# Fitting an antibody Fv to a helical site on a Shewanella orphan protein

This site asks a binder to cover greasy helical surface without stranding the charges around it. The target, an orphan protein from Shewanella, presents leucines and tyrosines among glutamates, and its last helix runs into a polar tail. Burying the hydrocarbon is generally favorable, but a carboxylate that loses its water needs a polar partner in return.

Target sequence: MLMTPEFATQITRKLMPDEELIAAVLNRPRGIFTCNILSLAEFHYFIQGTRQSLPSVNFSLLEQWLRETIGDRFLADQIAEIEAQDVCFIDKCKLTIPVVESRLLEAYSILELEKQD

Starting Fv: VH: QVHLVQSGSELKKPGASVKVSCKASGYTSTNALYKWVRQAPGQGLEWMGWIITHNGRAAYAQGFTGRFVFSLDTSVDTAFLEISSLKTEDTGIYYCATLTLEPELPPLLELIIRMVWGRGTLVTVSS VL: QSVLTQPPSASGTPGQSVNISCSGSSSNIGKYLVYWYQQLPGTAPKLLIYRNNKRPSGVPDRFSGSKSDTSASLAISGLRSEDEADYYCATYDTNLDTKLFGGGTKLTVL

Computed backbone of the complex, before any changes:
């Protein structure tokens, strides 16, 4: 079933400040910085991390944010399945990246956006 | 830079099957969405649906839920469209197109969305 | 006959402006964003205008899109011979639950 333009717009929208997902970045050697995530695209970038920084997010809060705030039950269920796996946090992040990316690909296939440089 | 190479023209009789391939080269992403579009002779374009490489999940537009099957062989970066029980009205050019995402560096944090089209595969169905 | 109606042909001379119309209904153009595709002879379609009036990178500003009520229009100013192509509008239709293309307009220059 194709995603509707309304739903695609909903899950890709920029959120209001009171709708944020609060997460963190762990920098070496001892830095912790709070991150306010205001869209699914920002989350996709955040969860990839960097050489110097590790993403940190509570997967239960992530699932709730996806289900209640983003409003994507299918994606929330997939995150719940990842959370339930007996793997370390880094591996859960690695599993999460393509799941979120696939959902964004679905949305942009209907919205047909091309970003300008 | 990604290029899509589609298989060559096909001439088929009604009732036969055809499998069109769409191979990605110059590959820079592990996850993509492949779109399929039909263009019948003297007609406009028709959206057929898509398939996603990560999980093989596909969606078909209305009118393409029967004899049309999308598939993947990720070992050779190739998407396929198979049409069974060919009819003369299936004659047309079949295009594939890929959609890929790249995250943009801060502070923009926007997605770079890239779409690349294949050149099309002519399928002719006649007695 | 296409749900999104375009004139089958349009023409102009180099340097002129032309408009290509796309007529729909409240279930498609009246409700959803409009896209335009250019298909040069013997080539695949290329996205020309997205989200009613935005241009992808590499598309000259002499191409512009607009929409009013249940109709959309592609305007091409300063016509050039390389603009000779087929042009398609596209949008989503809520009654059919799918994306639609118009029937296409063949633009002839000169």
């Amino acid at each position: 079933m194709l995603m509707t333009p309304e739903f695609a717009t909903q899950i890709t929208r920029k959120l209001m400040p009171d709708e944020e997902l609060i997460a963190a970045v762990l920098n070496r050697p001892r830095g912790i910085f709070t991150c306010n995530i205001l869209s699914l695209a920002e989350f996709h970038y955040f969860i990839q991390g960097t050489r110097q920084s590790l993403p940190s997010v509570n997967f239960s809060l992530l699932e709730q944010w996806l289900r209640e705030t983003i409003g994507d039950r299918f994606l929330a269920d997939q995150i719940a399945e990842i959370e339930a796996q007996d793997v370390c946090f880094i591996d859960k992040c690695k599993l999460t990246i393509p799941v979120v990316e696939s959902r964004l690909l679905e949305a942009y296939s209907i919205l047909e956006l091309e970003k300008q440089d | 830079q990604v290029h899509l190479v589609q298989s060559g023209s096909e001439l088929k009789k009604p009732g036969a099957s055809v499998k069109v391939s769409c191979k990605a080269s110059g590959y820079t992403s592990t996850n993509a969405l492949y779109k399929w579009v039909r263009q019948a002779p003297g007609q406009g374009l028709e959206w057929m649906g898509w398939i996603i490489t990560h999980n093989g999940r596909a969606a078909y537009a209305q009118g393409f839920t029967g004899r049309f099957v999308f598939s993947l062989d990720t070992s050779v970066d190739t998407a396929f469209l198979e049409i069974s029980s060919l009819k003369t009205e299936d004659t047309g050019i079949y295009y594939c197109a890929t959609l890929t995402l790249e995250p943009e560096l801060p502070p923009l944090l926007e997605l770079i969305i890239r779409m690349v089209w294949g050149r099309g595969t002519l399928v002719t169905v006649s007695s | 006959q296409s749900v999104l109606t375009q004139p089958p042909s349009a023409s102009g001379t180099p340097g002129q402006s032309v408009n290509i119309s796309c007529s729909g209904s409240s279930s498609n153009i009246g409700k959803y964003l409009v896209y335009w595709y250019q298909q040069l002879p013997g080539t695949a379609p290329k996205l020309l205008i997205y989200r009613n009036n935005k241009r992808p990178s590499g598309v000259p500003d002499r191409f512009s899109g607009s929409k009013s009520d249940t109709s959309a229009s592609l305007a091409i100013s300063g016509l050039r011979s390389e603009d000779e192509a087929d042009y398609y509008c596209a949008t989503y239709d809520t009654n059919l639950d799918t994306k639609l293309f118009g029937g296409g307009t063949k633009l002839t220059v000169l």

All structures and binding effects here are computed, not measured. Binder residues carry HC or LC for the heavy or light chain, and unprefixed residues belong to the target. Numbering runs sequentially along each chain instead of following an antibody scheme. Each round applies changes to the reference, meaning the best design so far, and is judged against it.

## The helical face and its borders

Round 1 tries HC Asn31Tyr + HC Leu111Glu, and the modelled interface deteriorates sharply. In the reference, HC Asn31 hydrogen bonds to Ser102, while HC Leu111 lies against Ala41, Leu104 and Tyr108. The variant cannot be placed reliably, so its contacts are unknown. A carboxylate is probably costly in that nonpolar patch, but replacing a small hydrogen-bonding amide with a bulky ring could also hurt.

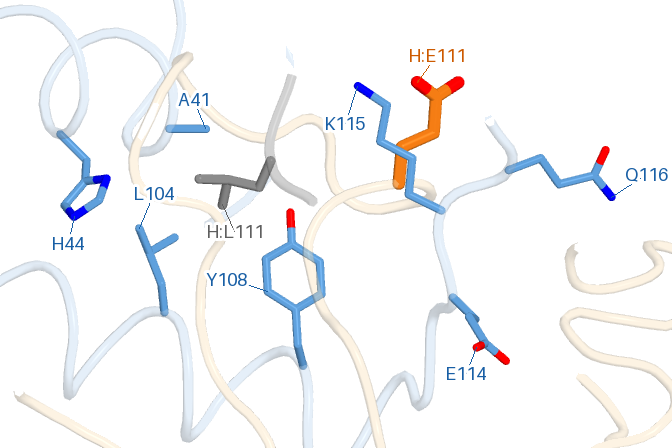
HC Leu111Glu, overlaid on the reference pose near Ala41, Leu104 and Tyr108, with the old side chain gray, the new one orange and target residues blue. Each close-up shows one of several predicted models, with close polar atoms joined by dashes; the text goes by what most predictions agree on, which may be fewer bonds.

With HC His54Met + LC Ser57Thr in round 2, the modelled interface deteriorates. Methionine rests on Pro98 just as histidine does, and LC Thr57 only grazes Glu114, where serine has no steady contact. These similar contacts do not explain the loss.

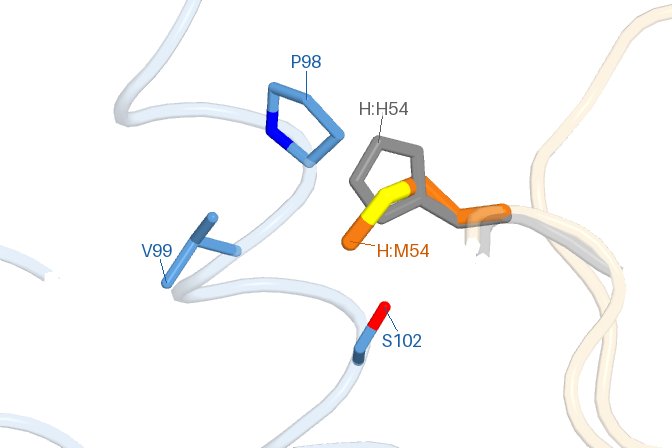
HC His54Met beside Pro98, Val99 and Ser102.

Round 3, HC Leu109Met + LC Tyr92Phe, leaves the modelled interface essentially unchanged. The methionine keeps Tyr45 but gives up Glu42, and the phenylalanine keeps Pro5 but gives up Ile110. Elsewhere, HC Asn31 gains a hydrogen bond to the Pro98 backbone and HC Arg114 forms a salt bridge with Asp117. Gains and losses may cancel, and the starting Fv remains the reference.

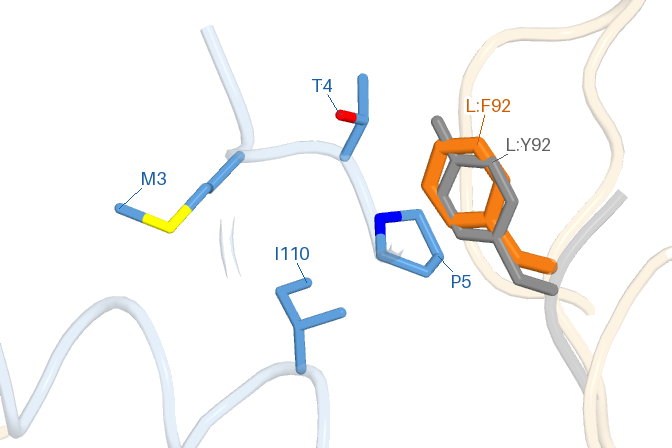
LC Tyr92Phe near Met3, Thr4, Pro5 and Ile110.

## The two ends of the target

Round 4 brings HC Met115Val + LC Pro56Val, and the modelled interface improves. HC position 115 has no steady target contact with either side chain. LC Pro56 lies against Glu114, whereas the valine only brushes Leu113. The contacts offer no clear cause, although an indirect effect on loop shape is possible. Both valines pass into the new reference.

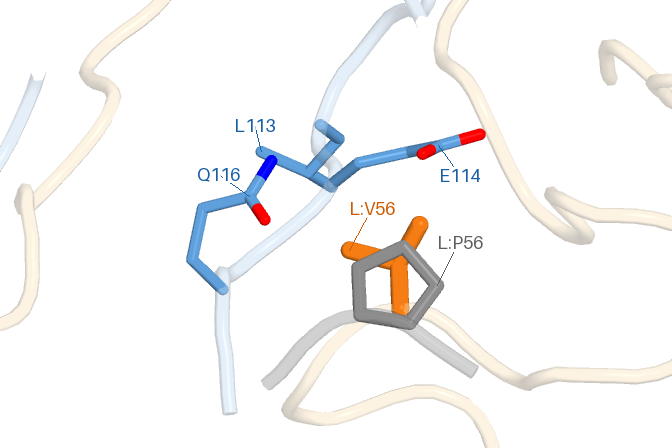
LC Pro56Val alongside Leu113, Glu114 and Gln116.

In round 5, HC Ala32Gly + LC Tyr32Ile makes the modelled interface deteriorate badly. LC Tyr32 normally does double duty, covering Pro5 and Glu6 while hydrogen bonding to the latter. HC Ala32 has only a glancing contact with Leu105. No dependable pose emerges for the variant. Isoleucine lacks both ring and hydroxyl, and glycine may loosen CDR-H1, so either change could be responsible.

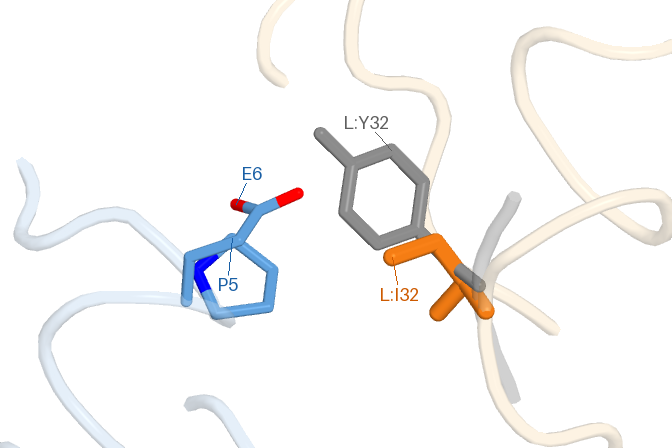
LC Tyr32Ile next to Pro5 and Glu6.

## Around CDR-H3 and CDR-L1

Round 6 tests HC Thr100Val + HC Pro103Phe: the modelled interface deteriorates. Valine, like threonine, hardly reaches Leu105. HC Pro103 sits against His44 and Tyr45, but phenylalanine retains only Tyr45. The lost histidine contact may matter, as may a change in loop shape once the proline ring and threonine hydroxyl are gone.

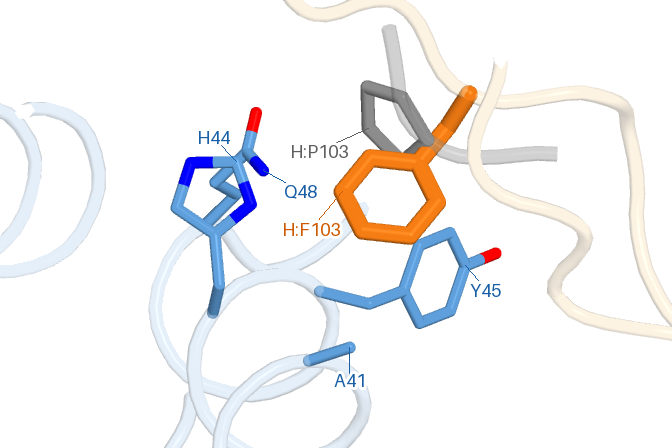
HC Pro103Phe facing Ala41, His44, Tyr45 and Gln48.

Round 7 pairs LC Tyr32Ser + LC Tyr35Lys, and the modelled interface deteriorates severely. LC Ser32 merely skims Pro5, the hydrogen bond to Glu6 disappears, and neighboring LC Lys31 loses its salt bridge to that glutamate. LC Tyr35 covers Leu111 and Glu112 and hydrogen bonds to the Leu111 backbone. Lysine keeps only the packing against Glu112, forming no salt bridge despite its opposite charge. The tyrosines seem to suit this surface by combining a broad face with a well-placed hydroxyl, though their contributions are not separated.

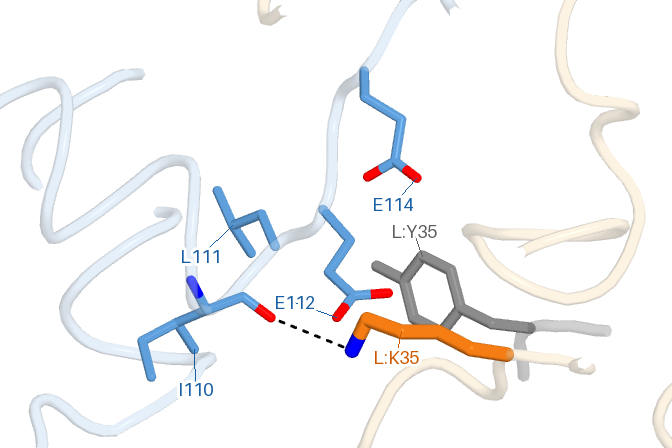
LC Tyr35Lys among Ile110, Leu111, Glu112 and Glu114.

After HC Ile113Phe + LC Tyr35Glu in round 8, the modelled interface deteriorates. HC Ile113 spans Tyr108, Leu113 and Glu114, linking helix and tail, whereas phenylalanine reaches only Tyr108. LC Glu35 loses the tyrosine's hold on Leu111 and brings negative charge close to Glu112. A new contact between HC Ile112 and Lys115 evidently does not compensate. Repulsion and poorer coverage of the tail are both plausible causes.

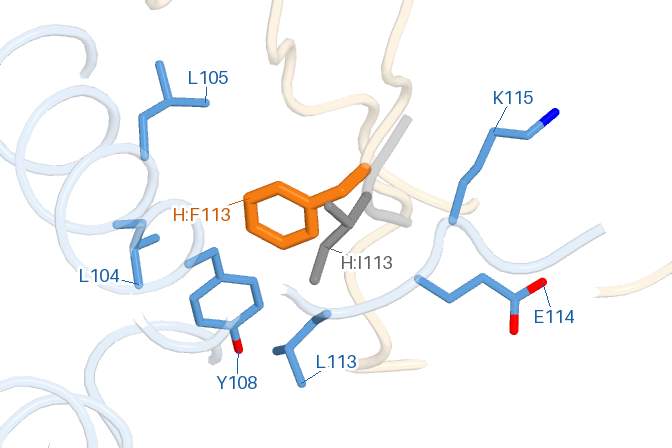
HC Ile113Phe near Tyr108, Leu113, Glu114 and Lys115.

## Along the C-terminal helix

Round 9 introduces HC Leu101Phe + LC Tyr50Trp, and the modelled interface deteriorates. Phenylalanine keeps the leucine's contacts with Leu104 and Leu105 and adds His44, Glu101 and Tyr108. Tryptophan stays on Leu113 but trades Glu114 for Gln116. Touching more residues does not guarantee a better fit, and either enlarged side chain may crowd its surroundings.

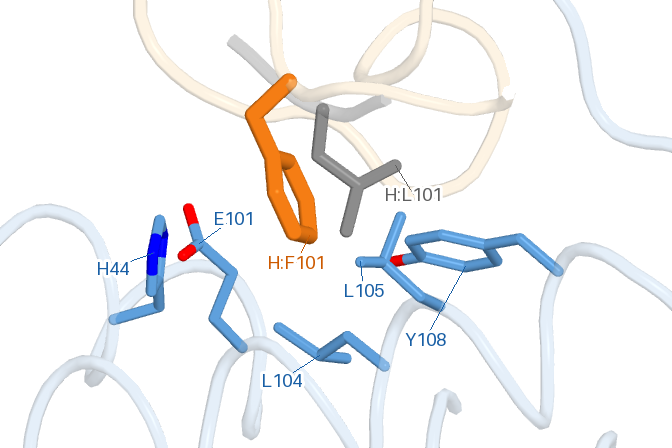
HC Leu101Phe surrounded by His44, Glu101, Leu104, Leu105 and Tyr108.

With HC Ile52Arg + HC Arg57Thr in round 10, the modelled interface deteriorates steeply. In the reference, HC Ile52 rests on Ser102 and Glu106. HC Arg57 leans on Phe74 and forms a salt bridge with Glu106, despite the like charge of nearby Arg103. The variant has no trustworthy pose. Threonine cannot replace that salt bridge, and an arginine at HC position 52 apparently cannot stand in, perhaps because the spot suits something compact.

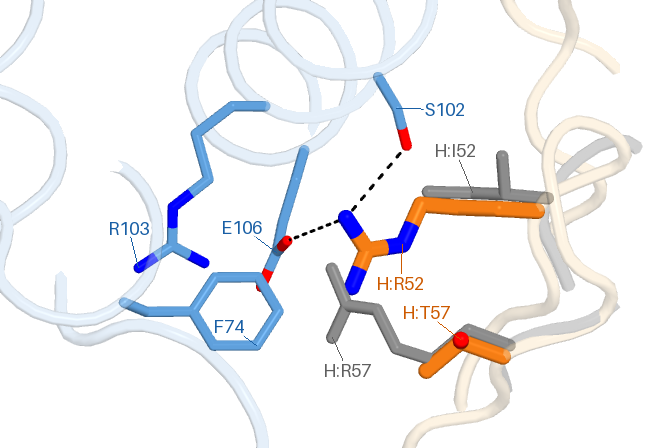
HC Ile52Arg + HC Arg57Thr with Phe74, Ser102, Arg103 and Glu106.

Round 11 combines HC Leu101Phe + LC Thr98Ile, and the modelled interface deteriorates again. The ring covers Glu101 and Tyr108 as well as Leu104 and Leu105, and HC Pro107 picks up Tyr45. LC Ile98 loses the threonine's faint contact with Leu2. Two setbacks with different partners suggest that leucine fits HC position 101 better, although phenylalanine is never tested alone. The round 4 design is still the reference.

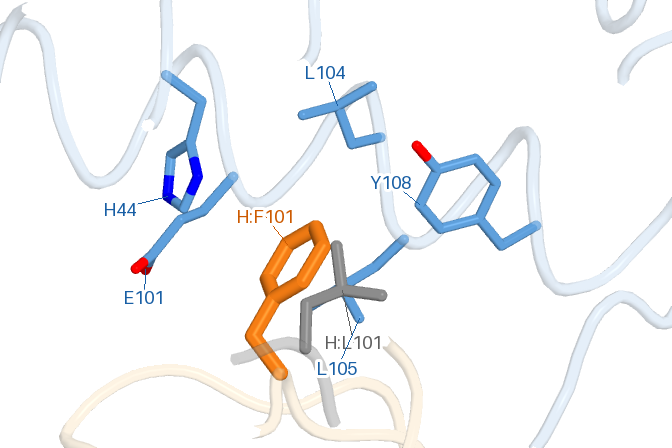
HC Leu101Phe in this variant, shown with Glu101, Leu104, Leu105 and Tyr108.

## The Tyr45 patch

Round 12 makes HC Asn55Asp + HC Pro103Trp, and the modelled interface improves. Tryptophan keeps Tyr45, hydrogen bonds to His44 and reaches Ala41, which HC Leu111 releases. HC Asp55 just brushes Gln78, where asparagine has no steady contact. Unlike the phenylalanine of round 6, an indole offers a hydrogen-bond donor as well as an aromatic face. That could explain the difference, but the accompanying changes differ too. Both changes are carried forward.

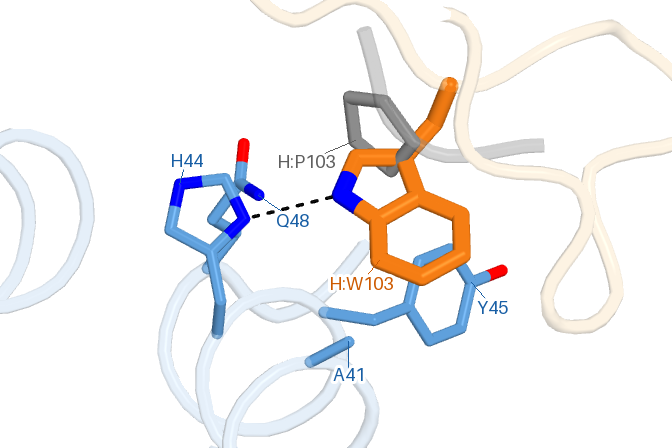
HC Pro103Trp beside Ala41, His44, Tyr45 and Gln48.

Adding HC Leu109Pro + LC Asp97Glu in round 13 improves the modelled interface further. By now HC Leu109 has no steady target contact, and proline restores packing on Tyr45. LC Glu97 lightly touches Met1, while the shorter aspartate holds no steady contact. Elsewhere, HC Leu105 joins in on Tyr45, and LC Ser57 hydrogen bonds to Glu114 through both backbone and side chain. Proline may steady a useful CDR-H3 shape, although the credit belongs to the pair. This design becomes the reference.

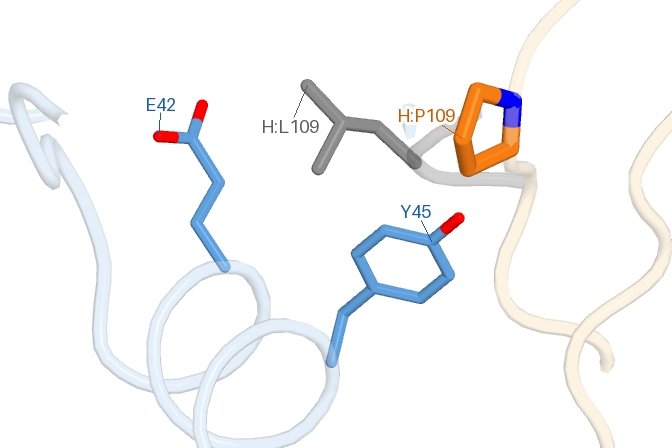
HC Leu109Pro near Glu42 and Tyr45.

## Pro98 and Ser109

Round 14 tries HC His54Tyr + HC Leu99Phe, and the modelled interface deteriorates sharply. Each new ring keeps its predecessor's partner, Pro98 and Ser109 respectively. HC Lys35 also gains packing on Ser109 and a hydrogen bond to its backbone. However, HC Ile52 leaves Glu106, HC Ile112 leaves Lys115, and LC Ser57 loses its side-chain hydrogen bond to Glu114. Such scattered losses suggest that the extra bulk shifts how the Fv sits. Neither change is kept.

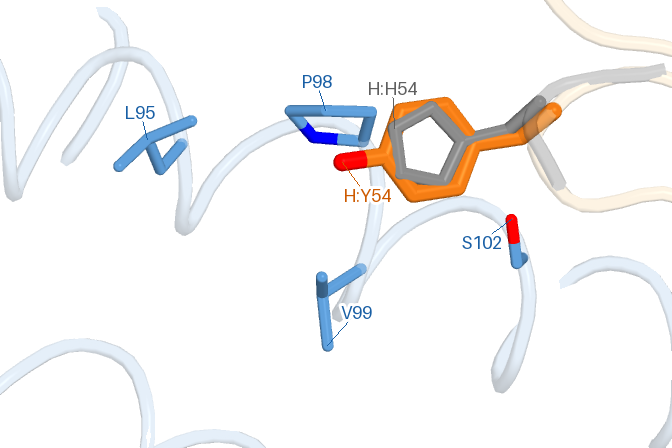
HC His54Tyr with Leu95, Pro98, Val99 and Ser102.

## The whole interface

The best design comes from round 13, and its modelled interface is greatly improved over the start. It carries HC Asn55Asp + HC Pro103Trp + HC Leu109Pro + HC Met115Val + LC Pro56Val + LC Asp97Glu.

Final Fv: VH: QVHLVQSGSELKKPGASVKVSCKASGYTSTNALYKWVRQAPGQGLEWMGWIITHDGRAAYAQGFTGRFVFSLDTSVDTAFLEISSLKTEDTGIYYCATLTLEWELPPLPELIIRVVWGRGTLVTVSS VL: QSVLTQPPSASGTPGQSVNISCSGSSSNIGKYLVYWYQQLPGTAPKLLIYRNNKRVSGVPDRFSGSKSDTSASLAISGLRSEDEADYYCATYDTNLETKLFGGGTKLTVL

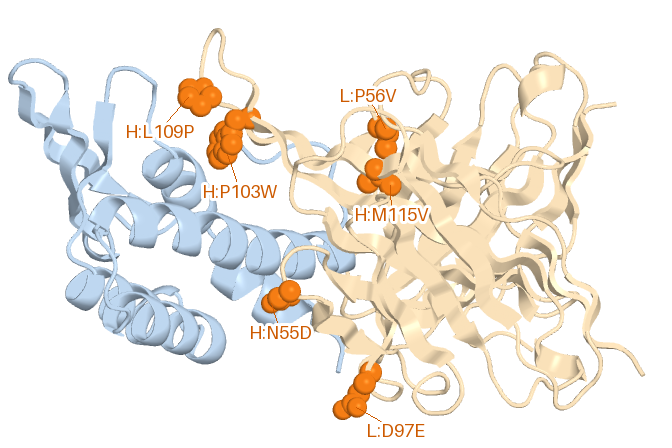
The final complex, with the target pale blue, the binder pale orange and side chains that differ from the start as orange spheres.

The predictions favor medium-sized aliphatic side chains along the target's last helix. HC Leu33, HC Leu99, HC Leu101, HC Leu111 and HC Ile113 together cover Leu104, Leu105, Tyr108 and Ser109, and the last two of these binder residues also pair their backbones with the tail at Gln116 and Glu114. The place where extra bulk appears welcome is the Ala41, His44 and Tyr45 patch, served by a hydrogen-bonding aromatic, HC Trp103, with HC Leu105 and HC Pro109 alongside.

Around that core, the predictions favor a polar partner for the rim glutamates: HC Arg57 for Glu106, LC Lys31 and LC Tyr32 for Glu6, LC Tyr37 and LC Lys99 for Glu112, and LC Ser57 for Glu114. They also favor keeping HC Asn31 and HC Ile52 at Ser102, HC His54 at Pro98 and LC Tyr35 at Leu111.

Because the changes come in pairs, the warnings for single positions are inferences. The predictions disfavor acids in the nonpolar patch or beside Glu112, loss of the tyrosines at LC positions 32 and 35, relocation of the CDR-H2 arginine, and phenylalanine at HC positions 99, 101 and 113, where an aliphatic side chain already seems to fit.